# Fitting a nanobody to ferrous iron transport protein A

A tryptophan, the only one in the sequence, sits on a strand at this site on ferrous iron transport protein A from Thermoproteota. It shares the surface with aliphatic side chains, a few charged residues and the N-terminal loop.

Target sequence, possibly one domain of the protein: MDLGRLVPLVTMRPGQRGRIVILDVGRGKARRLMEMGLLPGETVDVVSNSIGPVVVRVRGIILALGRNVASRIWVEVM

Starting nanobody: DVQLQASGGGSVQAGGSLRLSCVASQNIFDSHPRGWYRQVPGSQRERVALIVRKAIFYAGSVEGRFTISRDNAKNSIYLQMNNLKPEDSAVYYCRAYLDRSYWGQGTQVTVSS

Here is the predicted structure of the unmutated complex.
Amino acid sequence: MDLGRLVPLVTMRPGQRGRIVILDVGRGKARRLMEMGLLPGETVDVVSNSIGPVVVRVRGIILALGRNVASRIWVEVM
Amino acid sequence: DVQLQASGGGSVQAGGSLRLSCVASQNIFDSHPRGWYRQVPGSQRERVALIVRKAIFYAGSVEGRFTISRDNAKNSIYLQMNNLKPEDSAVYYCRAYLDRSYWGQGTQVTVSS
Repeated sequence: MDLGRLVPLVTMRPGQRGRIVILDVGRGKARRLMEMGLLPGETVDVVSNSIGPVVVRVRGIILALGRNVASRIWVEVM
Repeated sequence: DVQLQASGGGSVQAGGSLRLSCVASQNIFDSHPRGWYRQVPGSQRERVALIVRKAIFYAGSVEGRFTISRDNAKNSIYLQMNNLKPEDSAVYYCRAYLDRSYWGQGTQVTVSS
């Protein structure tokens, strides 16, 4: 299998799935995101992504992420 | 178009060290991921280490032994590889993500028992 594309989460479309690689945020915010289930290695599914927050599913939990935050989460698209 | 040139590979005995370097033909912004991948013939290329700003990723198999670093003034990224094992033998490629992904040509690392 070839490596997937590495993209910011904010650029992914509804229905796409990816594996989280890097959280490009400050240490405190990274810890908070990881506590909510957004860990490196974890799979994330994009539920919605238009003008407002990027809504994702991770470990069965729905999370709404601001677009600034979503632009700092790097994902390998599956 | 961006060109990446990797160097620093070679042959070492197990337990040895090597330092890989990768120089880009133009500026690599701190806000974009870059780092190192490796490939053994017949296998898929695997992610070894990536860096973006202060965030760093290491593959579990190399964590604690490899250190990624950068020098933005020289458009360069580095991989310090310590306590090398035969299973680290591979062609190592640097990658930078700008408007798209760019790959270096690769540098061979061979670790003998």

However plausible they look, all structures and binding effects here are computed rather than measured. Numbering runs sequentially along each chain and follows no antibody scheme. Each trial makes one mutation in the current lead, the best nanobody so far, and is compared with it.

## Trial 1: P33->T

Problem: What does P33->T, in CDR1, do to the starting design?

Solution: It is predicted to be very harmful. P33 rests against target L6 and W74, whereas the threonine variant cannot be placed reliably. The compact, nonpolar ring probably suits this patch, and may also hold the loop in shape.

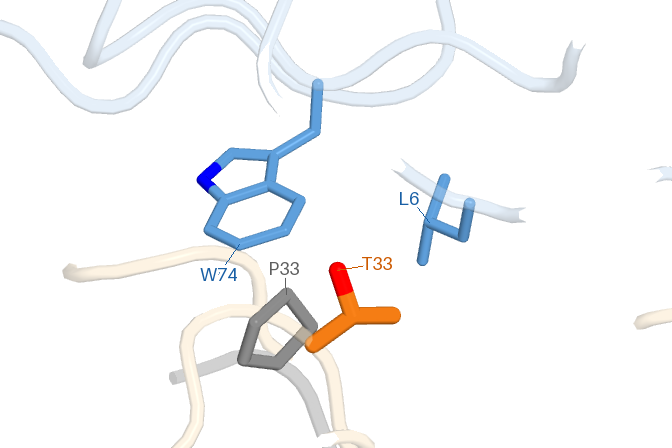
P33->T is laid onto the earlier pose near target L6 and W74, with the old side chain gray, the new one orange and target residues blue. Here and below, any dashes link polar atoms that lie close in one sampled model; the discussion ignores those that don't recur across predictions.

## Trial 2: R53->Y

Problem: R53->Y trades a CDR2 charge for an aromatic ring. How does it fare?

Solution: The variant underperforms badly in silico. R53 lies against target D24 and R72, forming a salt bridge with the aspartate, and with tyrosine no dependable pose emerges. The bridge seems to outweigh any repulsion between the arginines.

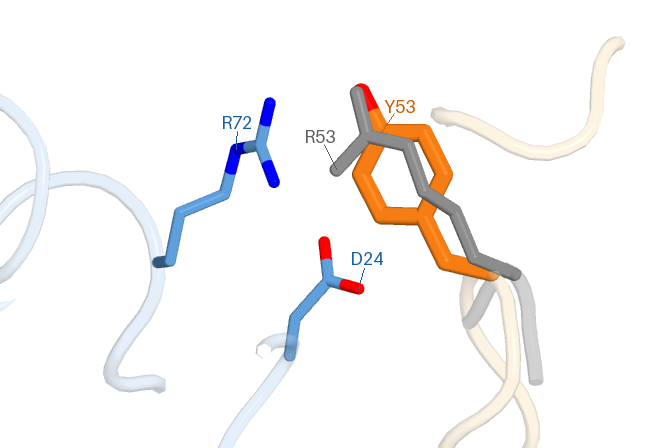
R53->Y is overlaid on the earlier pose beside target D24 and R72.

## Trial 3: Y97->N

Problem: What follows when Y97->N puts a small amide in CDR3?

Solution: The modelled interaction gets stronger, and N97 joins the current lead. Tyrosine leans on target W74, while asparagine contacts target L6 and hydrogen-bonds to its backbone. Binder R95 also gains a hydrogen bond to the backbone of target G4. These bonds apparently repay the lost aromatic contact.

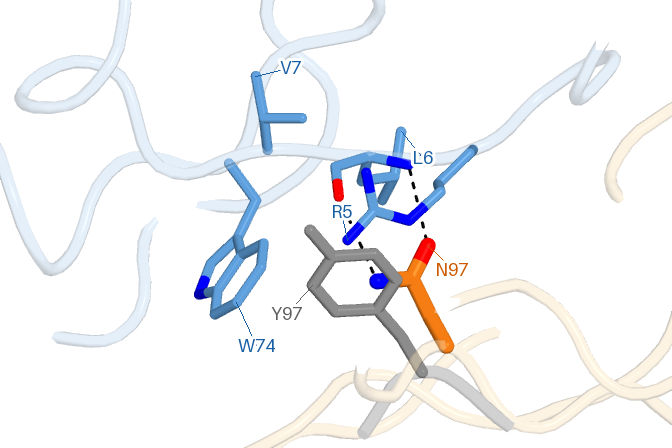
Y97->N is shown with target R5, L6, V7 and W74.

## Trial 4: R53->L

Problem: How does the aliphatic mutation R53->L in CDR2 compare?

Solution: It is predicted to destabilize the complex severely, leaving no trustworthy pose. Leucine removes the like charge near target R72 but cannot form the salt bridge to target D24, probably the greater effect.

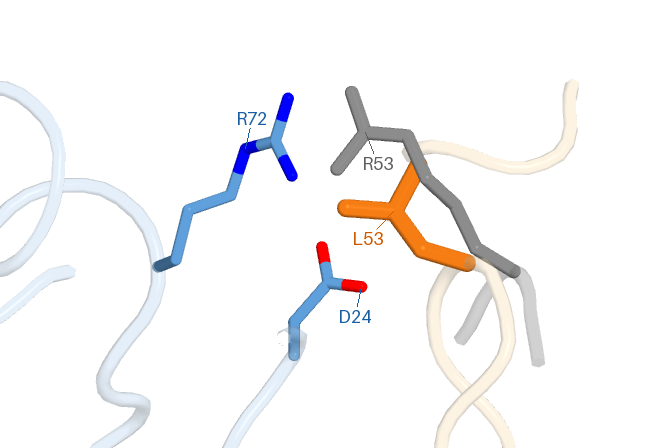
R53->L is laid onto the earlier pose near target D24 and R72.

## Trial 5: R53->S

Problem: R53->S makes the same position small and polar. What happens?

Solution: The modelled interaction gets much weaker. The nanobody adopts a different pose, in which serine only grazes target I22 and D24. A short, neutral hydroxyl appears to be no substitute for the salt bridge.

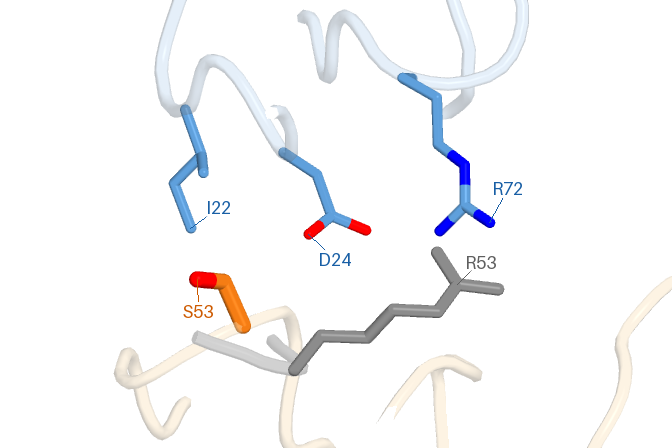
R53->S appears with target I22, D24 and R72.

## Trial 6: F57->S

Problem: What is the effect of removing a CDR2 ring through F57->S?

Solution: The variant outperforms the current lead in silico and replaces it. Phenylalanine lies against target V21 and I22. Serine keeps the I22 contact and hydrogen-bonds to the V21 backbone, which a phenyl ring cannot do.

Elsewhere, binder R45, L50 and R95 gain contacts with target L3, V21 and L6, respectively, while binder R47 loses its salt bridge to target E76. The smaller side chain may let the surfaces settle closer together.

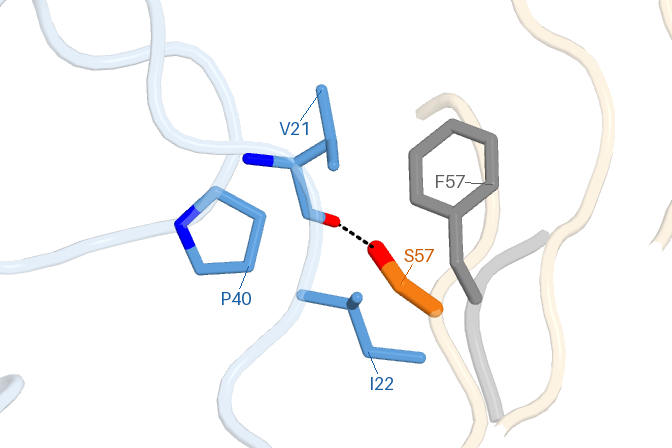
F57->S is shown beside target V21, I22 and P40.

## Trial 7: S57->I

Problem: S57->I makes that position branched and nonpolar. Does it matter?

Solution: The mutation is predicted to be harmless but no improvement, so S57 stays. Isoleucine touches target I22 and P40 but gives up the backbone hydrogen bond, and binder L50 loses contact with target V21. The added nonpolar contact may offset those losses.

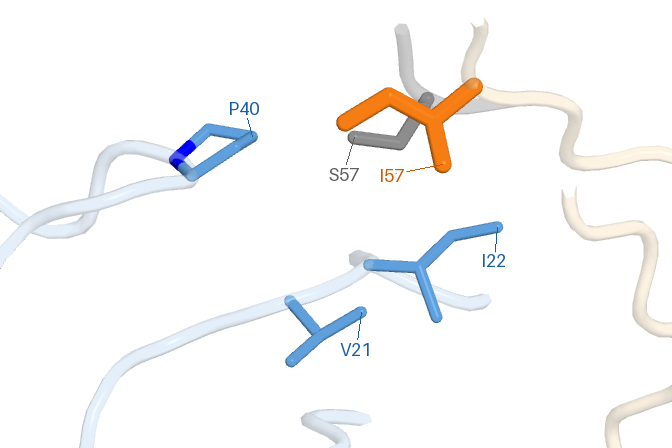
S57->I appears with target V21, I22 and P40.

## Trial 8: I51->F

Problem: What comes of enlarging a CDR2 side chain with I51->F?

Solution: The modelled interaction is essentially unchanged, and I51 is kept. Either residue merely brushes target I22, which may be why size matters little here. A new contact between binder R45 and target M1 brings no clear benefit.

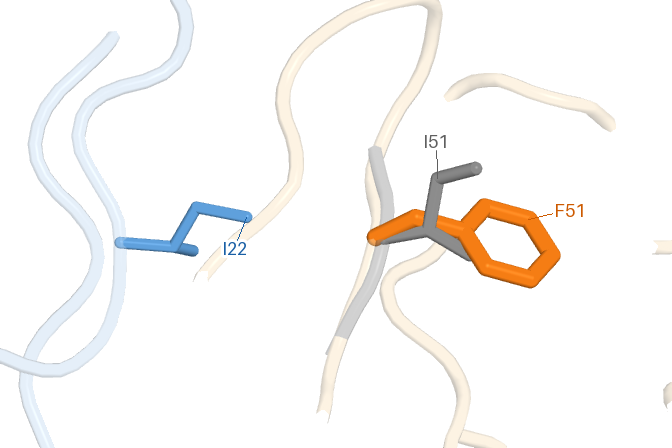
I51->F is shown near target I22.

## Trial 9: A55->I

Problem: A55->I adds nonpolar bulk to CDR2. How does the design respond?

Solution: It underperforms in silico. Both residues contact target I22, but with isoleucine, binder S57 loses its hydrogen bond to the backbone of target V21. The branched side chain may push the loop slightly off this strand.

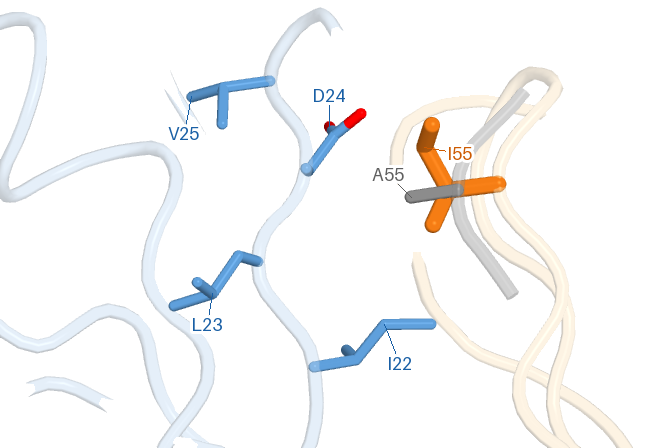
A55->I appears alongside target I22, L23, D24 and V25.

## Trial 10: S101->K

Problem: What does a positive charge in CDR3, from S101->K, do?

Solution: It is predicted to be very harmful. Serine scarcely reaches target L6, and lysine finds no steady partner, so local contacts do not explain the drop. The effect may be indirect: binder R95 loses its hydrogen bond to target G4 and its contact with target L6, and binder L50 leaves target V21. The salt bridge from binder R47 to target E76 returns without compensating.

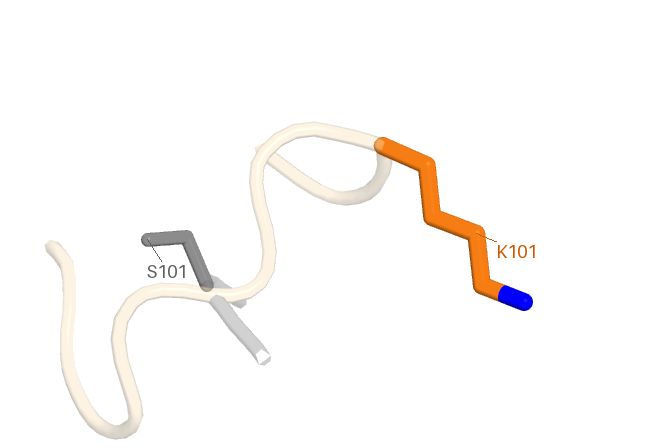
S101->K is shown with the old binder laid onto the new pose and no target residue close enough to draw.

## Trial 11: R53->I

Problem: How does R53->I, a beta-branched replacement in CDR2, perform?

Solution: The modelled interaction gets weaker. The salt bridge to target D24 gives way to hydrogen bonds from the backbone of binder I53 and K54, and K54 also contacts target D24 and V25. Meanwhile, target V21 loses its contact with binder L50 and its hydrogen bond with binder S57. The new contacts apparently cannot cover these losses.

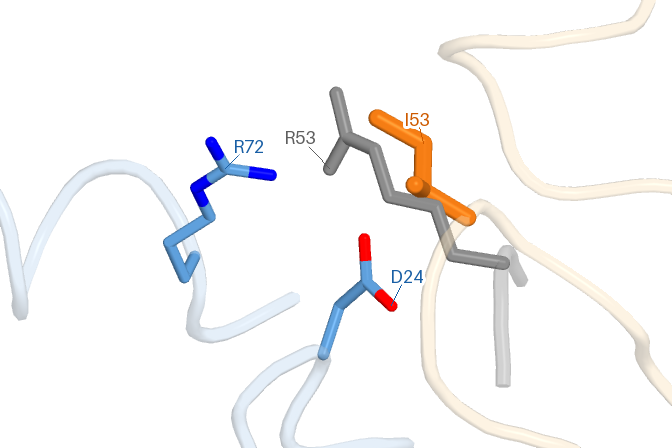
R53->I is shown with target D24 and R72.

## Trial 12: L50->F

Problem: L50->F places a ring at the start of CDR2. What is the result?

Solution: It is predicted to stabilize the complex, and F50 enters the current lead. Leucine reaches only target V21, whereas phenylalanine spans target L6, V21 and I22. The flat ring seems to fill this aliphatic patch better, even though binder P33 no longer touches target L6.

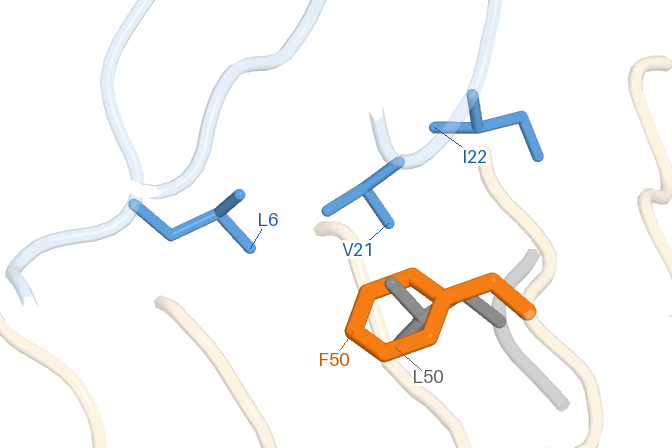
L50->F appears with target L6, V21 and I22.

## Trial 13: A55->S

Problem: What does adding a hydroxyl to CDR2 through A55->S change?

Solution: The variant performs about equally in silico, so A55 remains. Serine keeps the contact with target I22 and hydrogen-bonds to the backbone of target L23, while binder Y37 meets target E76. The new bond may only repay the cost of taking the hydroxyl out of water.

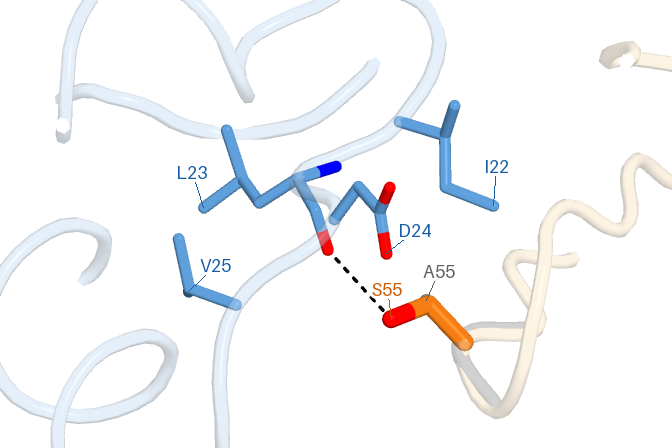
A55->S is shown beside target I22, L23, D24 and V25.

## Trial 14: F50->W

Problem: F50->W enlarges the CDR2 ring. How does that turn out?

Solution: The mutation is predicted to be harmful. Tryptophan meets the same target residues, L6, V21 and I22, and binder P33 regains target L6, so the contacts give no clear cause. The indole may be too bulky for a snug fit.

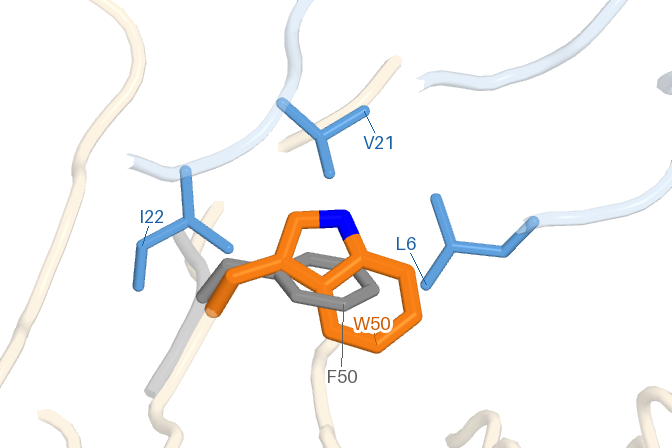
F50->W is shown with target L6, V21 and I22.

## Trial 15: S31->D

Problem: What happens when S31->D brings a negative charge to CDR1?

Solution: The predicted effect is neutral, and S31 stays. Both side chains only skim target W74, suggesting a peripheral position. Binder Y37 gains contact with target E76, to no evident advantage.

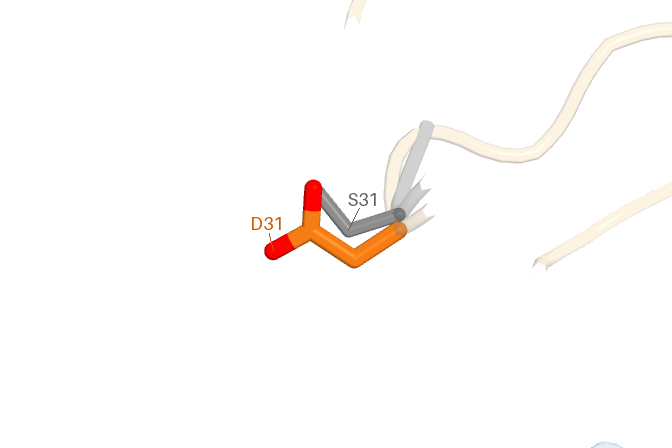
S31->D is shown with no target residue near enough to draw.

## Trial 16: R53->Y

Problem: How does R53->Y fare now that the binder carries F50, S57 and N97?

Solution: It underperforms in silico, by a smaller margin than in trial 2. Tyrosine rests against target D24 without a salt bridge, and binder Y37 picks up target E76. The improved interface around it may hold the pose, but arginine is still preferred.

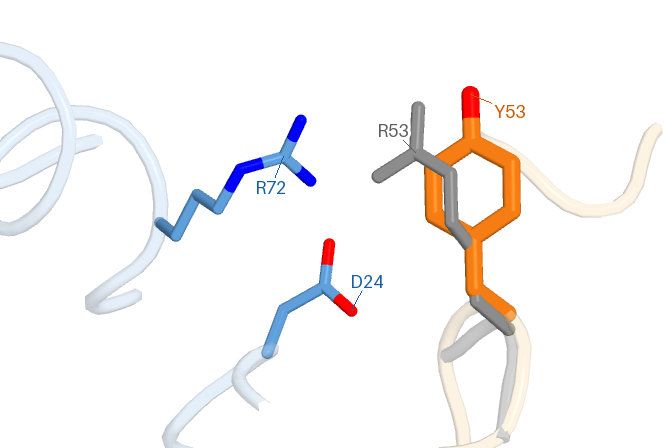
R53->Y appears beside target D24 and R72.

## What this target wants from a binder

The best design carries Y97->N, F57->S and L50->F. It far outperforms the starting nanobody in silico, and its interface is predicted with confidence.

Final sequence: DVQLQASGGGSVQAGGSLRLSCVASQNIFDSHPRGWYRQVPGSQRERVAFIVRKAISYAGSVEGRFTISRDNAKNSIYLQMNNLKPEDSAVYYCRANLDRSYWGQGTQVTVSS

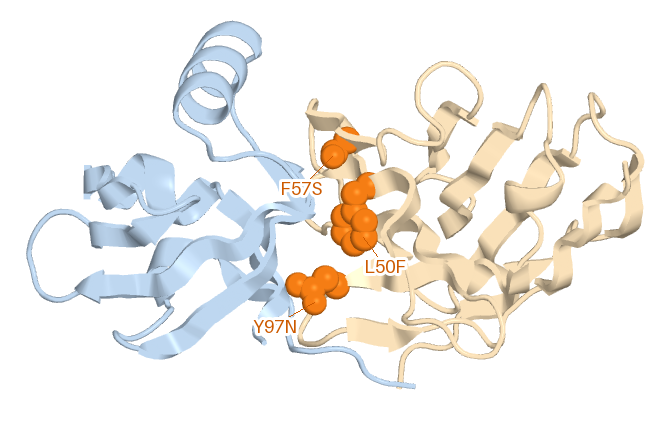
The final complex shows the target in pale blue and the binder in pale orange, with side chains that differ from the start as orange spheres.

The predictions favor a nonpolar center, with binder F50 covering target L6, V21 and I22 and binder P33 against target W74. Around it, they favor hydrogen bonds to the target backbone, from binder N97 to L6, S57 to V21 and R95 to G4, although isoleucine does about as well at position 57. At binder position 53 they favor arginine, paired with target D24, over every replacement tried, despite nearby target R72.

Framework residues Y37, R45 and W103 cover target L3, and binder Y37 and R95 make polar contacts with target E76, though no trial tests these positions directly. Binder positions 31 and 51 tolerate the mutations tried, and position 55 is best kept small, as alanine or serine. The predictions argue against threonine at 33, tryptophan at 50, an uncharged residue at 53, isoleucine at 55 and lysine at 101.